Student: The target is a Rieske domain-containing protein from Chlorophyta, possibly just one domain of it.

Target sequence: MIAIAATRPALVRPQRRNSVRIQAAWTPTGVKDHEIGAAAGKKVVEIGGQRILLAAVGEEIKAVSNKCSHLGLPLVGKTPVFQAEVANGCVTCPAHGTKFDLTTGQPVGEWCPKMPNLPLIGKIGDTPKPLPTFEARIAESGEIEVNV

Starting binder: GEKEKKRILAIIYLRLFFYFFGQSKRYVKKLPKAGGNDDEVEILAEENFEISMKMTAEYEKLMKELQ

The predicted pose of the binder on its target:
């Protein structure tokens, strides 16, 4: 005797394809990946009123706030002094020498080592703070996009 | 004397540091959070900072000589 194989209807689980995830869009920077190499591996772009430093790290592009978290001075600015060094996956703020990991934004080494130790006050801004980071990618066109 | 003159100069340089450092901070604060594309204000922030560091370098040099 064959028991009726109760073919339970294969419940087609409704896919949540109609569930739209609202998120910030990938924003084109106007900069091509090869232009970073020609710009000594770093370039500043403005997106939504925010200045973002694009830095080449090996085959990748990293994106961080151009505003140093120490005292708000630019990493790459308008004068010859304000040209942050990008090396070993890190960026070094030219103002007081604070170094940040470009992937994590975490400070590396001594915090603000060039900040003078002032009488009675000590070092101004002597509390380490991470540098904001953003996701970055190279689109098929070769243009760098940042997720803000 | 010579030590007294160096002490007076060190105080002057320290005061000049605070002046230019303070001006740099004021210009940094003028940059709007959402639309800080004011190149002249950014240049002023950077230049006042650079002067403040020169004042600190002179102060530190004199303090070293006074030890």
């Amino acid at each position: 005797m064959i028991a009726i194989a109760a073919t339970r209807p294969a419940l087609v689980r409704p896919q949540r394809r109609n569930s739209v995830r609202i998120q910030a869009a990938w924003t084109p920077t106007g900069v091509k990946d090869h232009e970073i190499g020609a710009a000594a591996g770093k370039k500043v772009v403005e997106i939504g009123g925010q200045r973002i430093l694009l830095a080449a790290v090996g085959e990748e592009i990293k994106a961080v706030s151009n505003k140093c978290s120490h005292l708000g001075l630019p990493l790459v600015g308008k004068t010859p002094v304000f040209q942050a060094e990008v090396a070993n996956g890190c960026v070094t703020c030219p103002a007081h020498g604070t170094k940040f990991d470009l992937t994590t934004g975490q400070p590396v080494g001594e915090w603000c080592p060039k900040m003078p130790n002032l009488p009675l006050i000590g070092k101004i801004g002597d509390t380490p703070k991470p540098l904001p980071t953003f996701e970055a990618r190279i689109a098929e066109s070769g243009e760098i996009e940042v997720n803000v | 004397g010579e030590k007294e003159k160096k002490r007076i100069l060190a105080i002057i340089y320290l005061r000049l540091f605070f002046y230019f450092f303070g001006q740099s901070k004021r210009y940094v604060k003028k940059l709007p959070k959402a639309g800080g594309n004011d190149d002249e204000v950014e240049i002023l922030a950077e230049e006042n900072f650079e002067i403040s560091m020169k004042m600190t370098a002179e102060y530190e040099k004199l303090m070293k000589e006074l030890q």

How does this minibinder sit?

Tutor: It uses two helices joined by a loop, mostly against target loops. The first helix lays Leu14, Phe17, Phe18, Phe21 and Val28 on a nonpolar surface that includes the target's Leu71, Leu73, Pro116 and Leu118. The second brings acidic side chains to the target's Arg51, Lys78 and Thr79, and an aromatic ring to its His96. All structures and binding changes here are computed, with none confirmed by measurement.

Student: What does A34V+E46D do?

Tutor: The binder's Ala34 makes a backbone hydrogen bond with target Gly49. The binder's Glu46 lies against the target loop from Pro74 to Phe82, hydrogen-bonding to Thr79 and the backbone of Lys78 and Thr79. The pair is predicted to be strongly deleterious, and no reliable pose emerges. Aspartate may be too short, but either mutation could contribute.

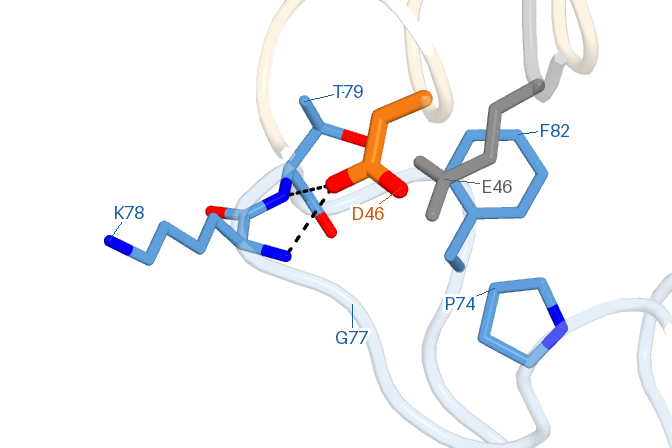
E46D beside target Pro74, Gly77, Lys78, Thr79 and Phe82, with the old side chain gray, the new one orange and target residues blue. In every panel, a dashed line is a polar contact in that particular model; the text counts only contacts that most of the models share.

Student: And G35H?

Tutor: Gly35, in the binder's loop, only grazes target Glu46 and Gly49. The mutation is predicted to be neutral. Histidine finds no lasting partner, although binder Asp38 gains a salt bridge with target Arg51.

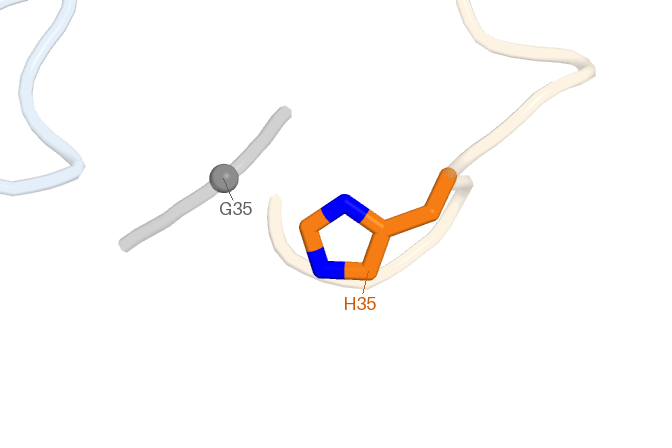
G35H, with the old binder overlaid on the new pose.

Student: What if E46K reverses a charge?

Tutor: That replaces the binder's carboxylate at target Lys78 and Thr79. The modelled interface deteriorates sharply, leaving no dependable pose. Lysine cannot accept hydrogen bonds from backbone NH groups, a likely cause.

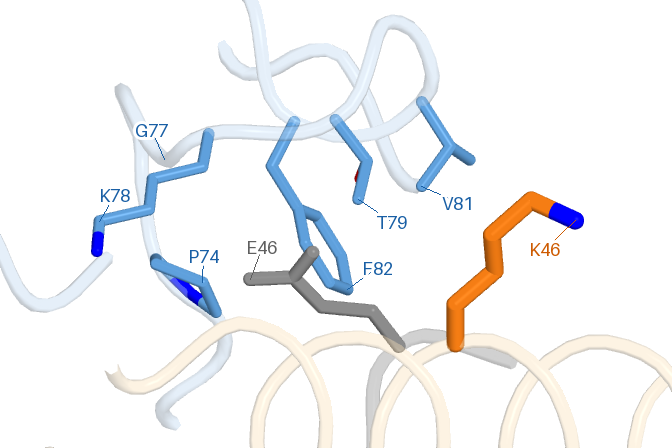
E46K near target Lys78, Thr79, Val81 and Phe82.

Student: How about E42K?

Tutor: Binder Glu42 forms a salt bridge with target Arg51 and rests against Pro74 and Lys78. The prediction is strongly deleterious, with the binder's placement uncertain. Those two basic target residues probably repel another positive charge.

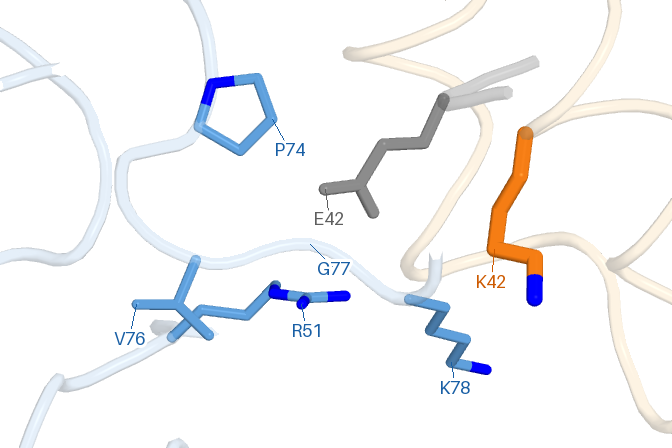
E42K near target Arg51, Pro74 and Lys78.

Student: What happens with N37D?

Tutor: The binder's loop residue Asn37 just brushes target Glu46 and Arg51. The modelled interface is essentially unchanged. Aspartate makes no persistent contact, so its charge seems to go unused.

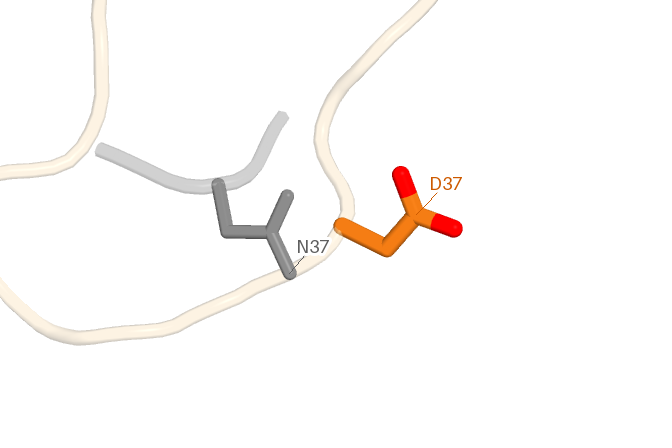
N37D, with the old binder overlaid on the new pose.

Student: And K25M?

Tutor: Lys25, on the binder's first helix, has no stable contact with the target. The modelled interface improves. Methionine settles against target Leu71 and Leu73, probably extending the hydrophobic surface buried by binder Phe21 and Val28. This design becomes the baseline.

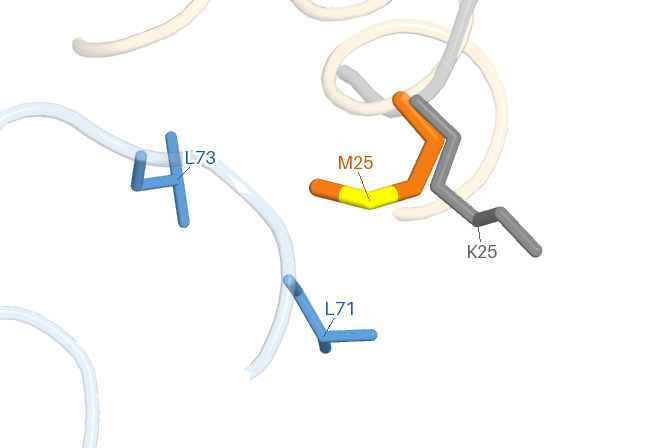
K25M beside target Leu71 and Leu73.

Student: What does A34Y+N37Q do to that baseline?

Tutor: Here binder Ala34 only skims target Glu46 and Gly49, and binder Asn37 skims Arg51. The pair is predicted to be neutral. Both larger side chains still make only glancing contact, apparently burying little.

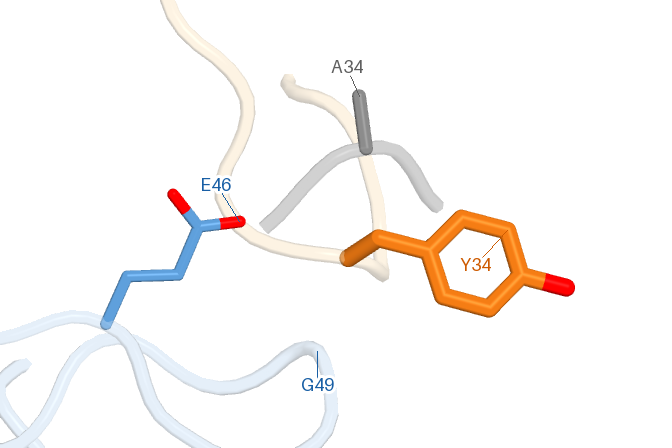
A34Y near target Glu46 and Gly49.

Student: What about F17Y?

Tutor: Binder Phe17 lies against target Pro116 and Leu118. The modelled interface holds steady. Tyrosine keeps both contacts, suggesting that the ring does the work and the hydroxyl adds little.

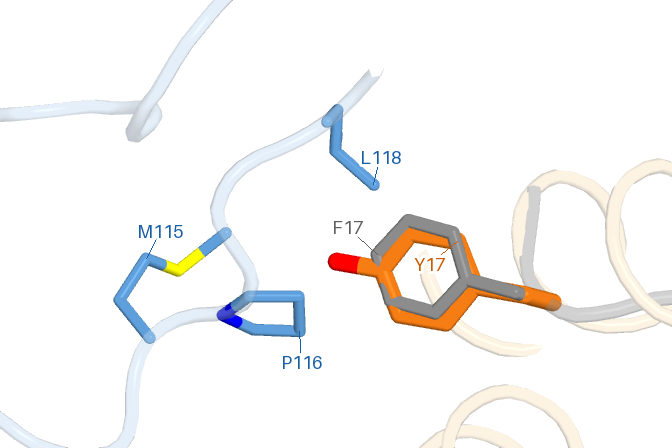
F17Y beside target Met115, Pro116 and Leu118.

Student: And N37L?

Tutor: This replaces the binder asparagine that grazes target Arg51, and the prediction is neutral. Leucine merely grazes it too, seemingly finding no hydrophobic site.

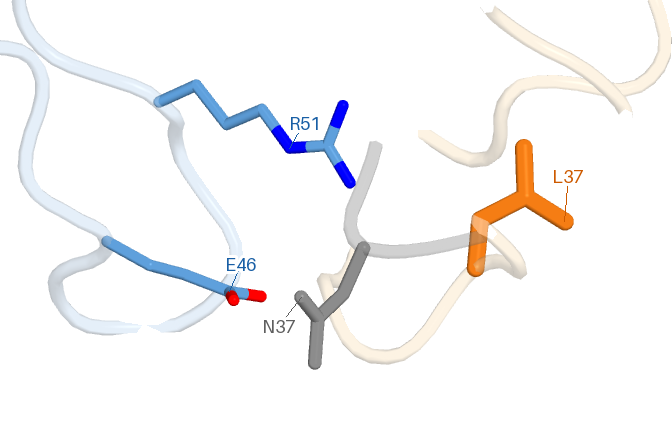
N37L near target Glu46 and Arg51.

Student: How does E46D+E47L fare?

Tutor: Binder Glu46 is bonded into the target's Lys78 and Thr79 loop, while binder Glu47 hardly reaches Thr79. The modelled interface deteriorates severely. Leu47 stays peripheral. Asp46 keeps the backbone hydrogen bonds but loses the other bond to Thr79 and the packing against Pro74, Gly77 and Lys78. Shorter reach is the likely problem, though aspartate is not tested alone.

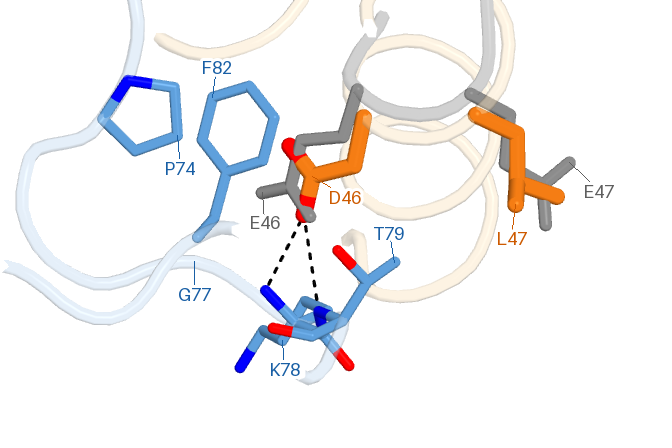
E46D+E47L near target Pro74, Gly77, Lys78, Thr79 and Phe82.

Student: What about G35N?

Tutor: In this baseline, the backbone of binder Gly35 hydrogen-bonds to target Arg51. The mutation is predicted to be neutral. Asparagine keeps no regular contact, so that bond appears dispensable.

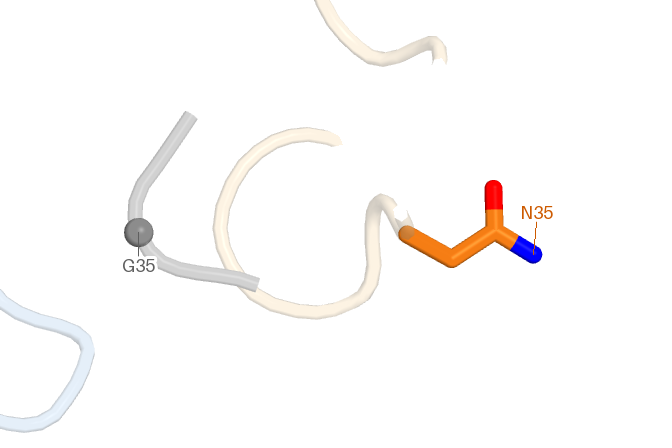
G35N, with the old binder overlaid on the new pose.

Student: And S24V+E46L?

Tutor: Binder Ser24 lightly touches target Leu73, and binder Glu46 has its hydrogen bonds to Lys78 and Thr79. Together they are predicted to be highly deleterious. Val24 now meets Leu73, but binder Met25 loses it. Leu46 still contacts target Pro74, Thr79 and Phe82, without hydrogen bonds. Binder Glu42 picks up a bond to the Lys78 backbone, while binder Glu50 loses its bond to Thr79. Nonpolar packing probably cannot replace the carboxylate, although the valine may contribute to the loss.

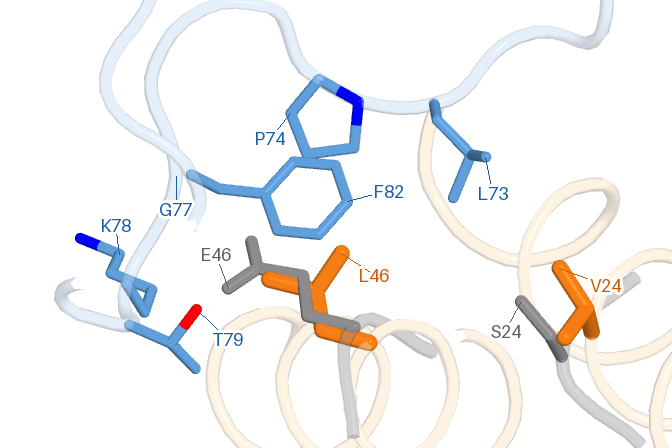
S24V+E46L near target Leu73, Pro74, Lys78, Thr79 and Phe82.

Student: What if N37A trims the side chain?

Tutor: Binder Asn37 has only its faint contact with target Arg51, and the modelled interface stays about the same. Alanine has no steady partner, suggesting that little depends on this side chain.

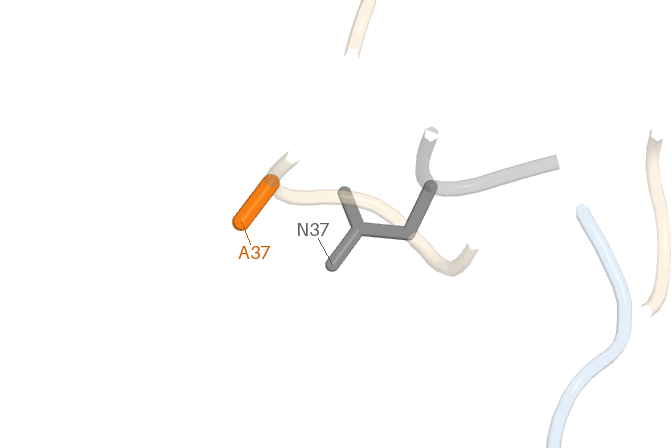
N37A, with the old binder overlaid on the new pose.

Student: How about F17Y+F49Y?

Tutor: Binder Phe17 covers target Pro116 and Leu118, and binder Phe49 nestles among Leu73, Phe82, Ala95 and His96. The modelled interface deteriorates. Tyr49 keeps its neighbours and hydrogen-bonds to the Ala95 backbone, and binder Phe21 gains target Met115. However, Tyr17 loses Pro116 and binder Leu14 loses target Pro119. Since F17Y alone is predicted to be neutral, suspicion falls on the longer Tyr49, which may nudge the binder out of place.

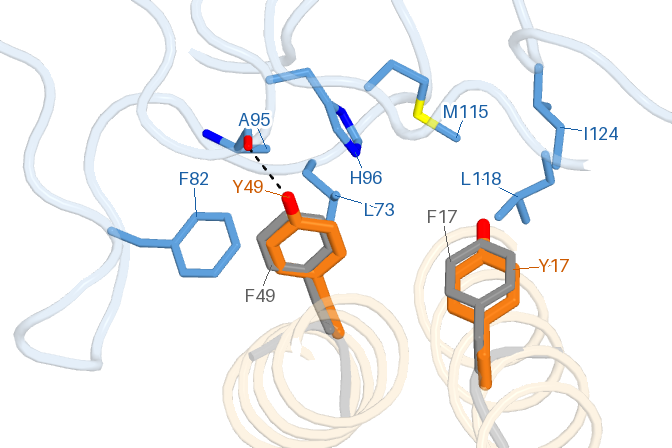
F17Y+F49Y near target Leu73, Phe82, Ala95, His96 and Leu118.

Student: And F21V?

Tutor: Binder Phe21 contacts target Leu71 and Ile124. The mutation is predicted to be deleterious. Valine holds neither contact, presumably being too short to span the gap.

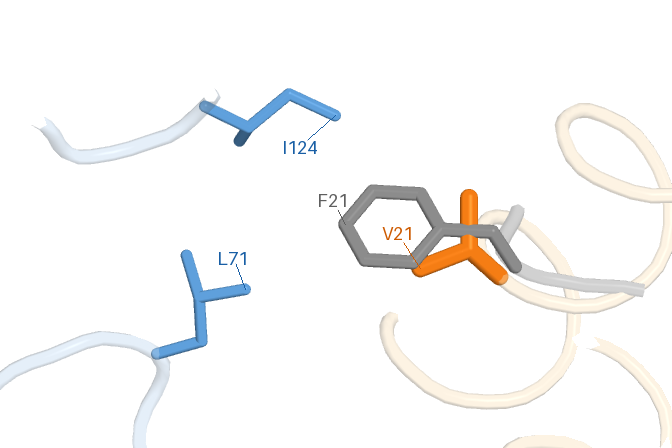
F21V near target Leu71 and Ile124.

Student: What does E50L+M53P do?

Tutor: Binder Glu50 hydrogen-bonds to target Thr79 and leans on Val81, while binder Met53 rests on His96. The modelled interface deteriorates greatly. Leucine scarcely reaches Val81, proline makes no lasting contact, and binder Leu14 loses target Pro119. Proline may distort the second helix, but its effect cannot be separated from the leucine's.

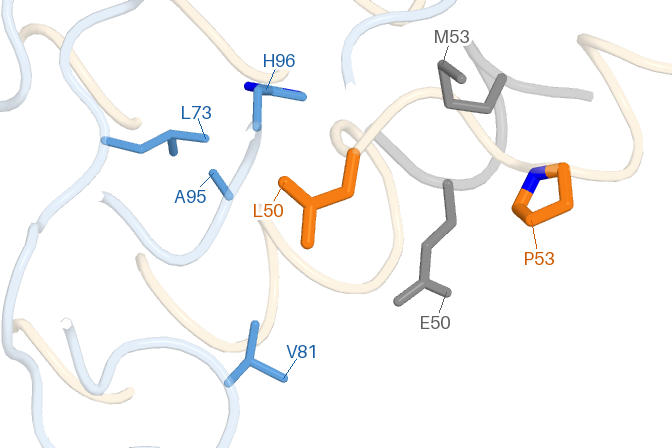
E50L+M53P near target Leu73, Val81, Ala95 and His96, with the old binder overlaid on the new pose.

Student: And G35M+D39L?

Tutor: Binder Gly35 has its backbone bond to target Arg51, and binder Asp39 forms a salt bridge with Lys78. The pair is predicted to be neutral. Methionine finds no firm contact, while leucine still lies along Lys78. The salt bridge seems expendable, perhaps because packing compensates.

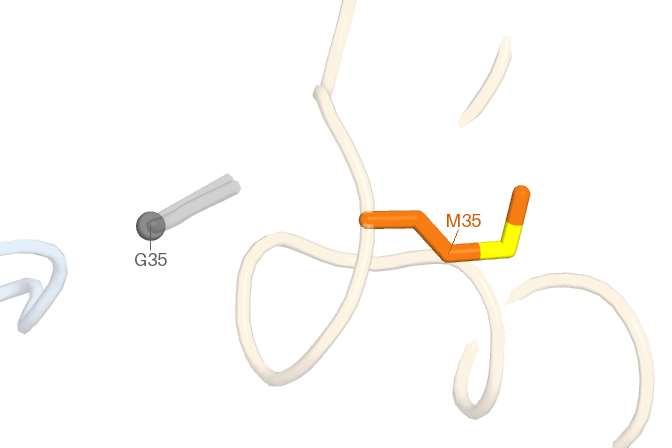
G35M+D39L, with the old binder overlaid on the new pose.

Student: What about E46N?

Tutor: This puts a shorter amide in place of the binder carboxylate bonded to target Lys78 and Thr79. It is predicted to be strongly deleterious. Asparagine touches Thr79 and Phe82 but makes no hydrogen bonds. With the other substitutions here, that suggests the site needs both glutamate's length and its charge.

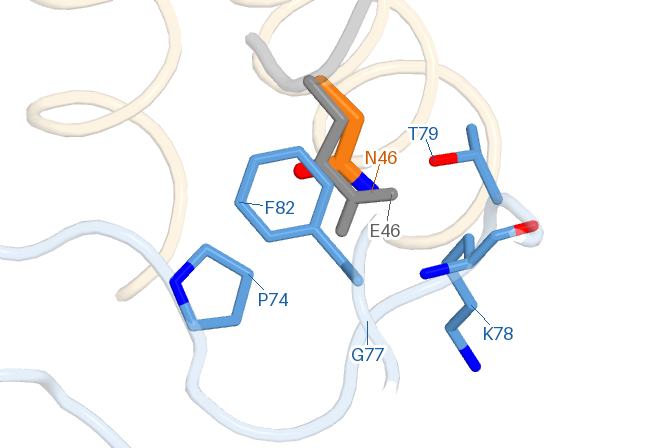
E46N near target Pro74, Gly77, Lys78, Thr79 and Phe82.

Student: And P32E+F49H?

Tutor: Binder Pro32 has no consistent target contact, and binder Phe49 sits among Leu73, Phe82, Ala95 and His96. The pair is predicted to be beneficial and becomes the baseline. Glu32 forms a salt bridge with target Lys67, while His49 keeps the ring's contacts and hydrogen-bonds to His96. Binder Phe21 gains target Met115 and binder Asn37 bonds to target Glu46, although binder Glu50 loses its bond to Thr79. Either new side chain could explain the gain, and removing a helical proline might also help.

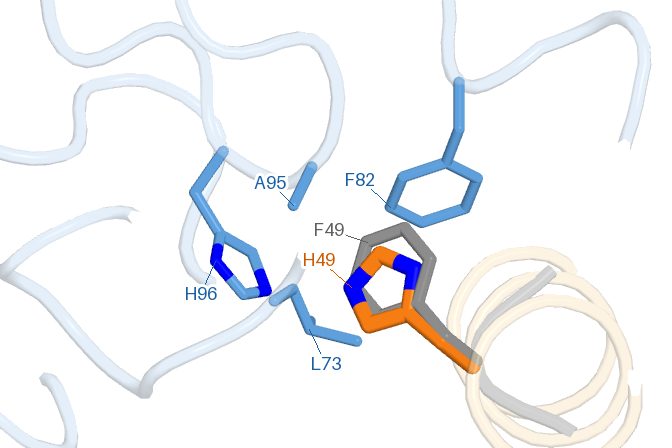
F49H beside target Leu73, Phe82, Ala95 and His96.

Student: Which design is best overall?

Tutor: The one carrying K25M+P32E+F49H. Its modelled interface is far better than the starting one, and its pose is predicted with confidence.

Final sequence: GEKEKKRILAIIYLRLFFYFFGQSMRYVKKLEKAGGNDDEVEILAEENHEISMKMTAEYEKLMKELQ

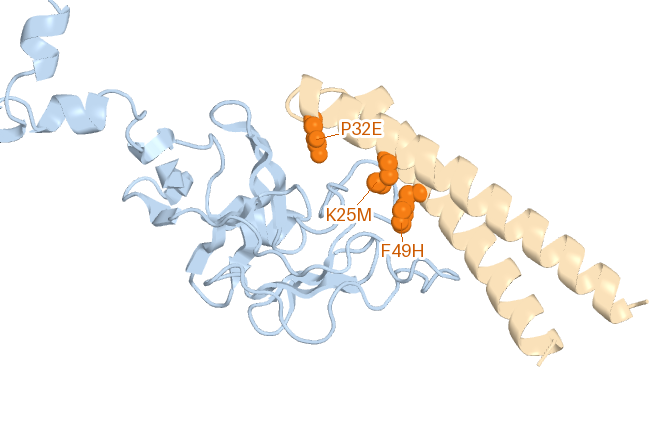
The final complex, with the target pale blue, the binder pale orange and side chains that differ from the start as orange spheres.

Student: So what does this target want from a binder?

Tutor: The predictions favor glutamate at binder position 46, bonded to the target's Lys78 and Thr79 loop, and keeping Glu42 nearby. They favor long or bulky hydrophobic side chains on the first helix: Phe21 and Met25 over target Leu71 and its neighbours, and an aromatic ring at 17. They also favor a compact ring at 49 beside target His96 and an acid at 32 facing target Lys67, though His49 and Glu32 are supported only as a pair. Binder positions 35 and 37 tolerate varied side chains with no predicted gain.

The predictions argue against any of the tested replacements for binder Glu46, a positive charge at 42 and a small side chain at 21. Less certainly, they disfavor tyrosine at 49 and losing Glu50 while putting proline at 53.